# Substitutions at the interface of a minibinder against TsaE

The starting design is a helical minibinder of 79 residues that lays its first and third helices against the tRNA threonylcarbamoyladenosine biosynthesis protein TsaE from Sphingomonadales. Nothing here has been measured: the structures and the effects on binding are all computed predictions.

Target sequence: MWLADEAATENAGRLLSKVIATGDVVALSGPLGAGKTGFARGLIEGLGFEGEVPSPSFGLVIPYAFPDVRVPVWHIDLYRLDEMAEVDELGLDDAREDNALVIEWAERMGSQLWEDALLIDLAVEGTGRRLTARVPPSWKGRWPIL

Starting binder sequence: SRRRRRMASLARLFARFVRRFLREFLGLELDTSGKTFDELVAIARAALAKLPPEDEAVRDGVNTVTPFVKTWQRLRSLQ

Co-folded model of the target and the binder:
Amino acid sequence: MWLADEAATENAGRLLSKVIATGDVVALSGPLGAGKTGFARGLIEGLGFEGEVPSPSFGLVIPYAFPDVRVPVWHIDLYRLDEMAEVDELGLDDAREDNALVIEWAERMGSQLWEDALLIDLAVEGTGRRLTARVPPSWKGRWPIL
Amino acid sequence: SRRRRRMASLARLFARFVRRFLREFLGLELDTSGKTFDELVAIARAALAKLPPEDEAVRDGVNTVTPFVKTWQRLRSLQ
Repeated sequence: MWLADEAATENAGRLLSKVIATGDVVALSGPLGAGKTGFARGLIEGLGFEGEVPSPSFGLVIPYAFPDVRVPVWHIDLYRLDEMAEVDELGLDDAREDNALVIEWAERMGSQLWEDALLIDLAVEGTGRRLTARVPPSWKGRWPIL
Repeated sequence: SRRRRRMASLARLFARFVRRFLREFLGLELDTSGKTFDELVAIARAALAKLPPEDEAVRDGVNTVTPFVKTWQRLRSLQ
């Protein structure tokens, strides 16, 4: 799927907000500036959040809770991950009981990334972006982006 | 209780943010062990006040602190 501009990337995230549920994992990959945070922003705004959605640079996690969003979500950015033991300390398995996870730089989790995660890759293509997805069985019938 | 476990998790995540923020922008190594969530919020807000208000770091810091505080308040109100 080709995305012409930043607004298109944000809209793709907004479409996903209509079907995301507690316990879901959305894993975002791609180079710096490919639009991962723009996708996550569109998703979180689509869940009803009215504030600014920054990248969670230094703390790795920014939580969003009901009623500010209709599905609680942790926005995770692993760009500044120092070591893999830090991933364990985040308590992500426990977090999935009450939240959806939206993970930027998810490739840094390696084999710790769950098999039921929706994998979204954003690549730079000309003046726009190319979105590709690996849709696991638990997402079939829910995937809104054709 | 599940609520207490969630609040403890939030405090650890926020402490991580505060430690990294202070190190990056103020060159300070803060020991966050034993500090409450409210103490950490006070420290973060004091750190933000030391930076120029137009700095992108201040905007990003406020936009990180705000959802943590809102989430903490929601969990506290579930009593």

Binder helix 1 pairs Arg5, Arg6, Arg16 and Arg20 with acidic target residues between Asp82 and Asp98. It also sets Leu13 against a hydrophobic patch and gathers Arg20, Glu24 and Phe25 around the target's loop residue Phe58. Helix 3 follows the target strand from Val61 to Tyr64 with Thr64, Pro67, Phe68 and Thr71, and makes polar contacts with target Glu52 and Asp68 on either side. Each mutant is built from, and compared with, the current lead, which at first is the starting design.

## The hydrophobic patch and the loop from Glu52 to Phe58

The L13F mutant scores far below the starting design. Binder Leu13 rests against target Val61, Trp74 and Leu90. Phenylalanine keeps these partners and also reaches Leu92, but nearby binder Arg16 loses its contact with target Gly59 and its salt bridge to Glu89. The larger, rigid ring may fit this patch only by disturbing its neighbours on the helix.

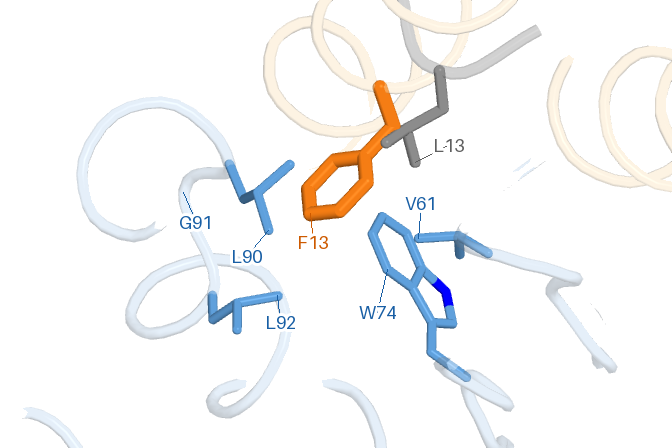
L13F beside target Val61, Trp74, Leu90 and Leu92, with the old side chain in gray, the new one in orange and target residues in blue. Dashes in these pictures mark polar contacts in a single prediction; the discussion ignores those that don't recur across predictions.

N63I, on helix 3, is expected to hurt badly. Binder Asn63 touches target Glu52 and Pro54 and forms a hydrogen bond with the glutamate. Isoleucine stays next to both, but its side chain cannot make that bond, and binder Pro67, Phe68 and Thr71 each lose some contact with the target strand. The amide plausibly helps hold helix 3 in register.

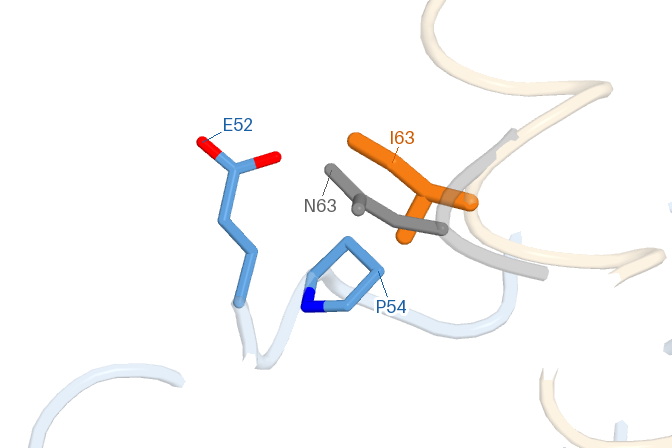
N63I with target Glu52 and Pro54.

With F25M, the binder scores above the starting design. Both side chains at this helix 1 position contact target Phe58. With methionine, however, binder Phe21 and Ala57 also meet that ring, and binder Asp60 reaches target Pro54. A slimmer, flexible side chain may let the helices close more snugly around the loop. The F25M mutant becomes the current lead.

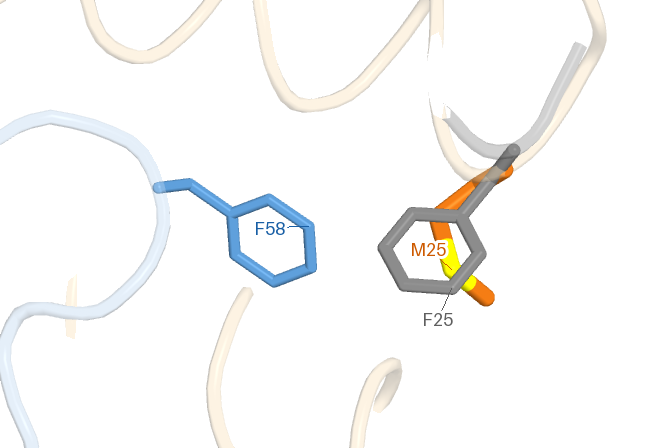
F25M next to target Phe58.

Adding F21N gives a mutant that scores far below the current lead. Binder Phe21 lies against target Phe58; asparagine remains in contact and adds a hydrogen bond to its backbone. Elsewhere, binder Arg16, Ala57 and Phe68 separate from target Leu60, Phe58 and Val61, respectively. The new polar bond apparently cannot replace a broad nonpolar surface.

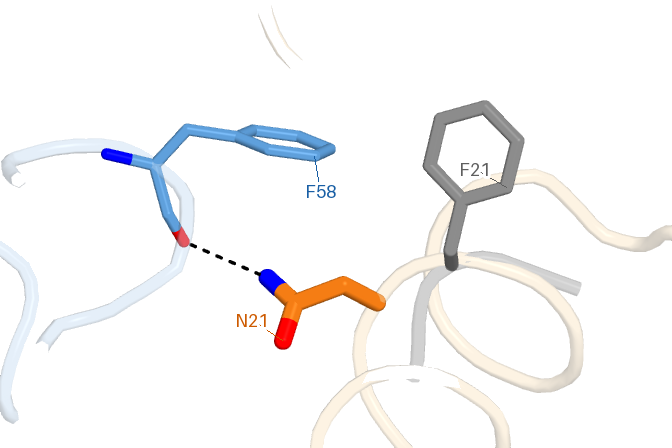
F21N at target Phe58, with the old binder superimposed on the new pose.

## The central strand and its flanks

T71R is expected to hurt considerably. On helix 3, binder Thr71 sits against target Pro63 and Ala65, whereas arginine retains only Ala65. Binder Pro67 also parts from target Tyr64, and binder Phe68 from Val61. A long, charged side chain probably fits poorly where the helix runs close to this largely nonpolar stretch.

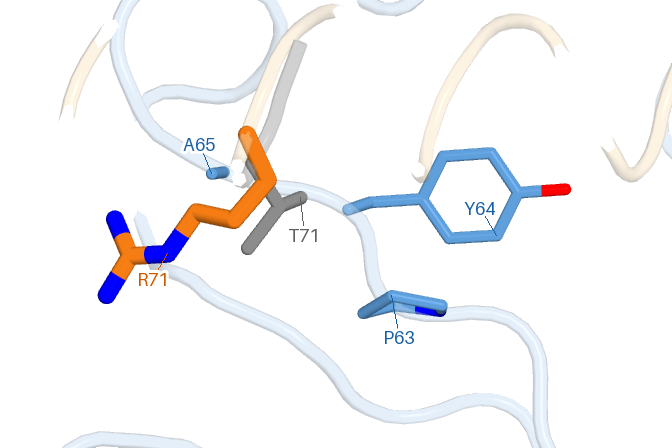
T71R alongside target Pro63, Tyr64 and Ala65.

The A57L mutant scores about level with the current lead. Alanine and leucine at this helix 3 position both touch target Phe58, and the mutant lacks a salt bridge between binder Lys70 and target Asp68. The extra bulk finds no new partner, and Ala57 is retained.

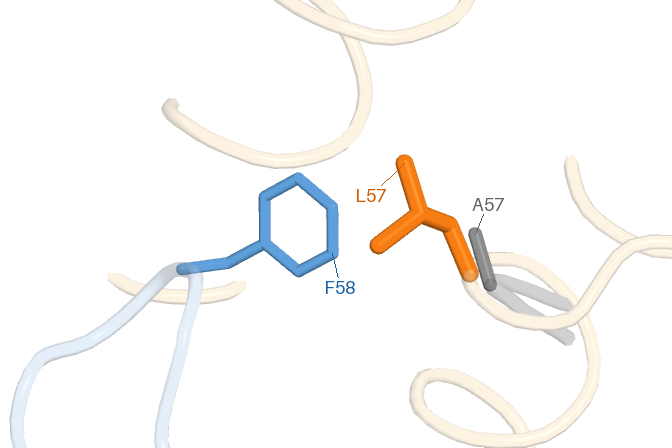
A57L beside target Phe58.

R16H scores far below the current lead. Binder Arg16, on helix 1, lies along target Gly59 and Leu60 and forms a salt bridge with Glu86. Histidine touches Leu60, Glu86, Glu89 and Leu90, but offers Glu86 a hydrogen bond in place of the ion pair. Other contacts appear along helix 1, while helix 3 loses some with target Pro54, Ile62 and Tyr64. A short, mostly neutral side chain seems a poor replacement for arginine beside this acidic surface.

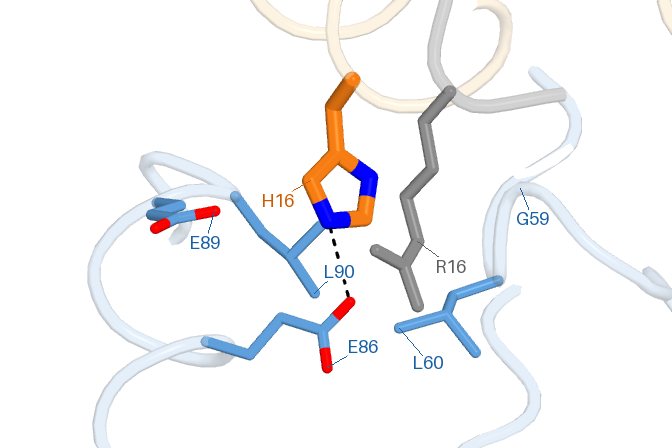
R16H among target Gly59, Leu60, Glu86, Glu89 and Leu90.

The substitution L10I is expected to help. Leucine and isoleucine both contact target Pro63 from helix 1, and the visible differences lie on helix 3. Binder Thr71 gains a hydrogen bond to the Pro63 backbone and binder Arg74 meets target Ala65, although the bridge from binder Lys70 to target Asp68 is lost. Branching closer to the backbone may subtly improve how the helices sit on the strand. The current lead now carries F25M+L10I.

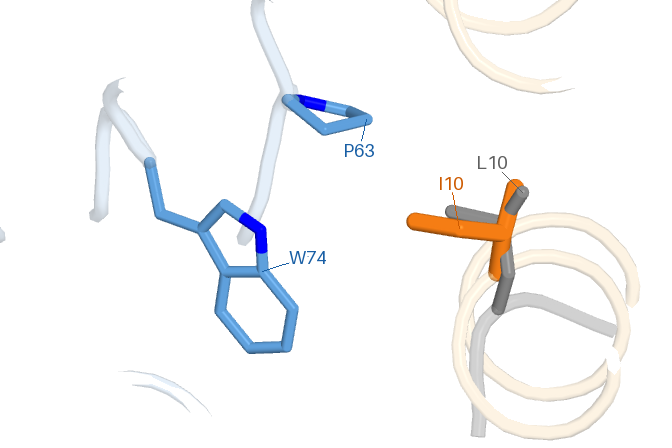
L10I with target Pro63 and Trp74.

T64V scores below this lead. Binder Thr64 and the similarly shaped valine both rest on target Ile62. Around them, binder Phe17 shifts from target Phe58 to Gly59, and binder Ala57 and Asp60 lose touch with Phe58 and Pro54. The hydroxyl may help seat helix 3 near the loop, though its direct contacts do not show how.

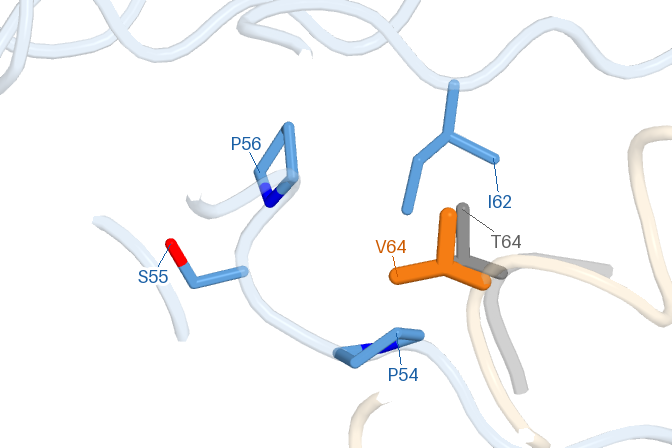
T64V near target Pro54, Ser55, Pro56 and Ile62.

## The acidic surface and Phe58, opposite helix 1

R5M is expected to make little difference. Binder Arg5 forms a salt bridge with target Glu97, while methionine has no lasting contact with the target. This ion pair near the binder's N-terminus appears dispensable on its own, but removing it brings no gain, so Arg5 stays.

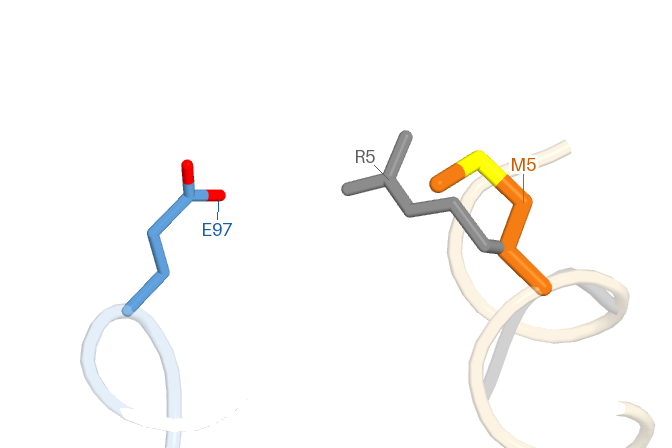
R5M and target Glu97.

The F17I mutant scores far below the current lead. Binder Phe17 contacts target Phe58, whereas isoleucine meets Gly59 instead. Binder Arg16 loses its salt bridge to target Glu86, binder Arg20 no longer rests against Phe58, and binder Glu24 comes close to the like-charged target Asp82. Despite some new contacts elsewhere, the pattern suggests that the ring helps position this part of helix 1.

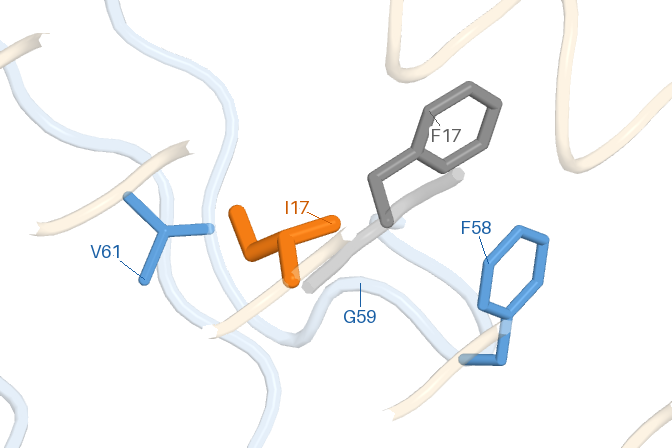
F17I beside target Phe58, Gly59 and Val61.

R20M leaves the score essentially unchanged. Binder Arg20 touches target Phe58, donates a hydrogen bond to its backbone and pairs with Asp82 and Glu86. Methionine gives up the polar interactions and lies against Phe58, Gly59 and Arg80, while the bridge from binder Lys70 to target Asp68 returns. The gains and losses may roughly cancel, and the lead keeps Arg20.

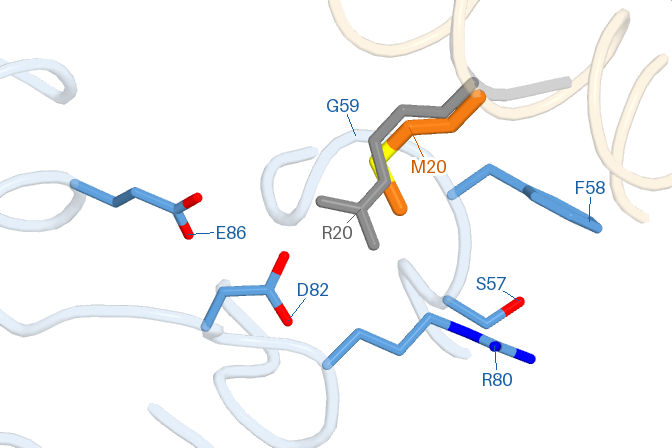
R20M among target Phe58, Gly59, Arg80, Asp82 and Glu86.

## Helix 3 and the edges of the interface

R74Y scores above the current lead. Binder Arg74, late in helix 3, contacts target Ala65 and Pro67 and forms a salt bridge with Asp68. Tyrosine instead lies against Ala65 and Phe66. Binder Lys70 takes up the pairing with Asp68, and binder Leu13 regains contact with target Leu90. The ring probably suits the nonpolar part of this loop, while the lysine still serves its charge. The current lead becomes F25M+L10I+R74Y.

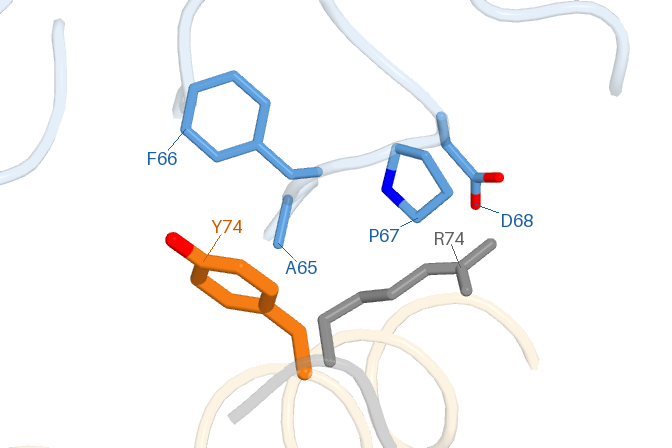
R74Y with target Ala65, Phe66, Pro67 and Asp68.

T66R is expected neither to help nor to hurt. Neither threonine nor arginine at this helix 3 position makes a persistent contact with the target, which is consistent with the flat result. The substitution is not carried forward.

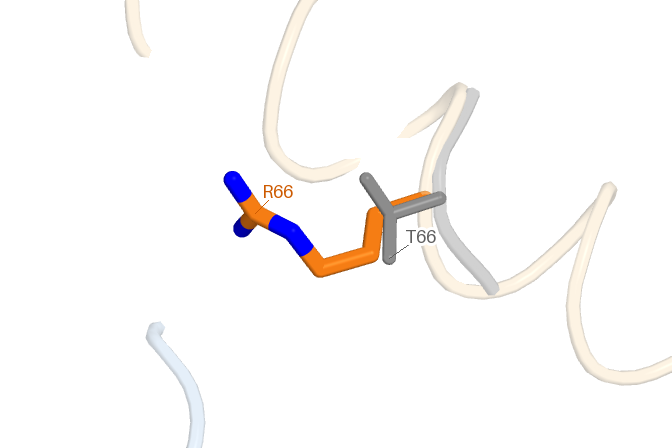
T66R on the binder, with no target residue near enough to be drawn.

The F68Y mutant scores on a par with the current lead. Binder Phe68 covers target Val61 and Pro63, and tyrosine does the same while adding a hydrogen bond to the Val61 backbone. That bond may only repay the cost of taking the hydroxyl out of water. Phe68 is kept.

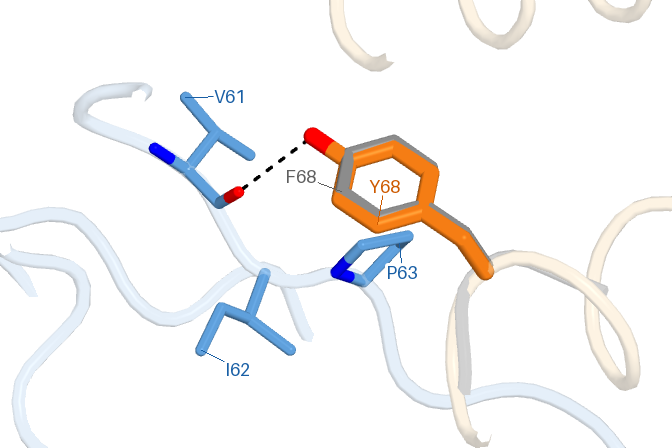
F68Y against target Val61, Ile62 and Pro63.

With R2S, the score hardly moves. Binder Arg2, at the start of helix 1, forms salt bridges with target Glu97 and Asp98, whereas serine only grazes Asp98. Such ion pairs at the rim are probably well solvated and worth little individually. The lead is unchanged.

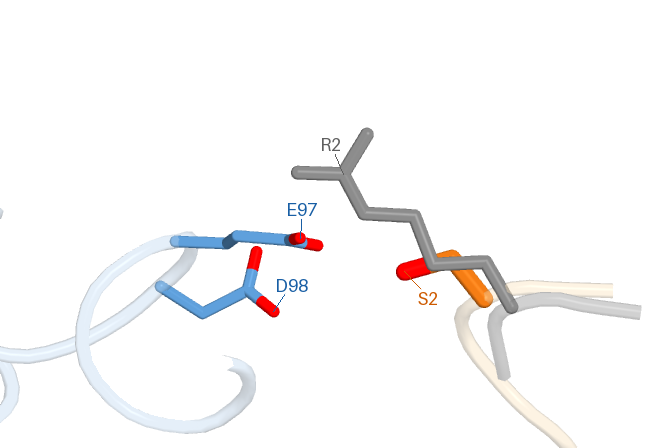
R2S near target Glu97 and Asp98.

R2Y also scores about the same as the current lead. Tyrosine exchanges the arginine's salt bridges for contact and a hydrogen bond with target Asp98. Charged, small polar and aromatic side chains thus fare alike here, and Arg2 remains.

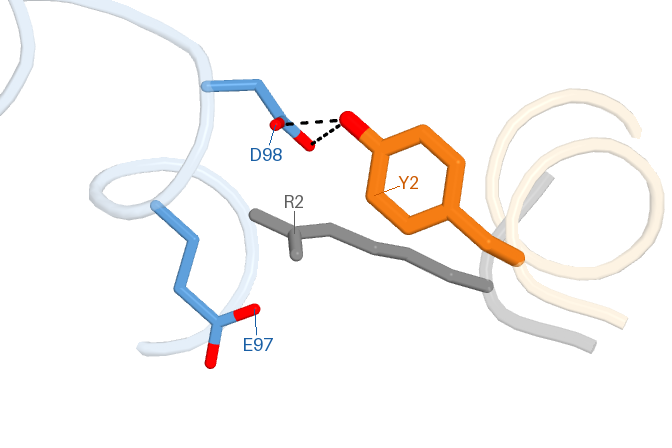
R2Y near target Glu97 and Asp98.

F68V is expected to hurt severely. Valine loses the ring's contacts with target Val61 and Pro63 and touches Gly59 instead. Binder Leu13 also leaves target Leu90, and binder Asp60 leaves Pro54. Since tyrosine is tolerated at this position, the likely requirement is a side chain broad enough to cover the strand.

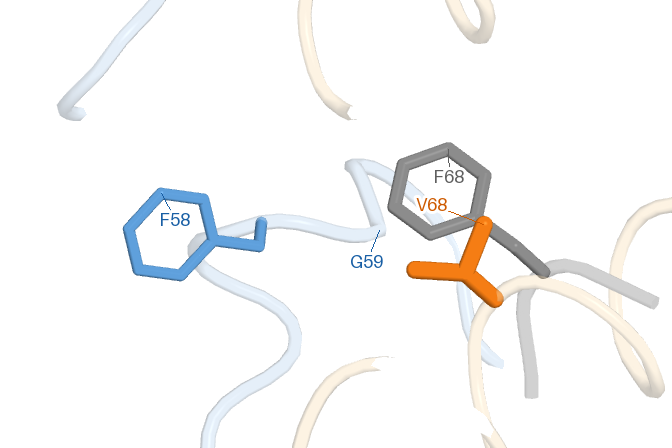
F68V with target Phe58 and Gly59, the old binder being superimposed on the new pose.

## The interface as a whole

The best design in the series carries L10I+F25M+R74Y. It scores far above the starting design, and its interface is predicted with confidence.

Final binder sequence: SRRRRRMASIARLFARFVRRFLREMLGLELDTSGKTFDELVAIARAALAKLPPEDEAVRDGVNTVTPFVKTWQYLRSLQ

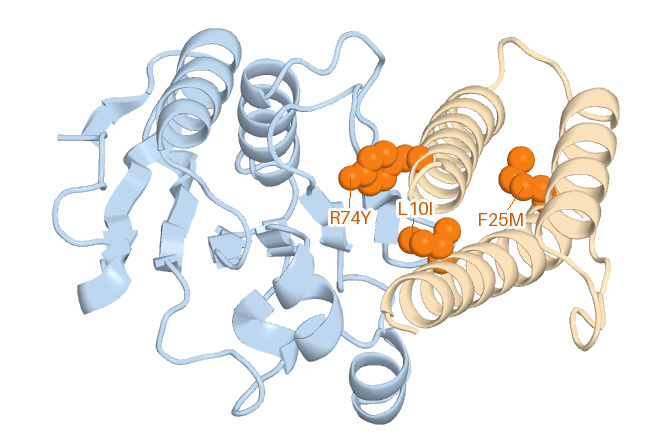
The whole final complex, with the target in pale blue, the binder in pale orange and the side chains that differ from the start as orange spheres.

The predictions favor a binder that encloses target Phe58 and covers the adjoining strand with well-fitted nonpolar side chains. Around Phe58, this means aromatic rings at binder positions 17 and 21 and a flexible methionine at 25. Over target Val61 and Pro63, it means isoleucine at 10, leucine at 13 and phenylalanine or tyrosine at 68, with tyrosine at 74 extending the surface to target Ala65 and Phe66. The favored polar residues are binder Arg16 facing target Glu86, Asn63 bonded to target Glu52, and compact threonines at 64 and 71. Binder positions 2, 5, 20, 57 and 66 tolerate the single substitutions tried.

The predictions disfavor replacing the rings at 17, 21 or 68 with smaller side chains, putting a ring at 13 or a long charged residue at 71, and removing the charge at 16 or the polar groups at 63 and 64. An added hydrogen bond is not enough by itself to improve predicted binding, and the substitutions that help all accompany new contacts at other positions of the binder.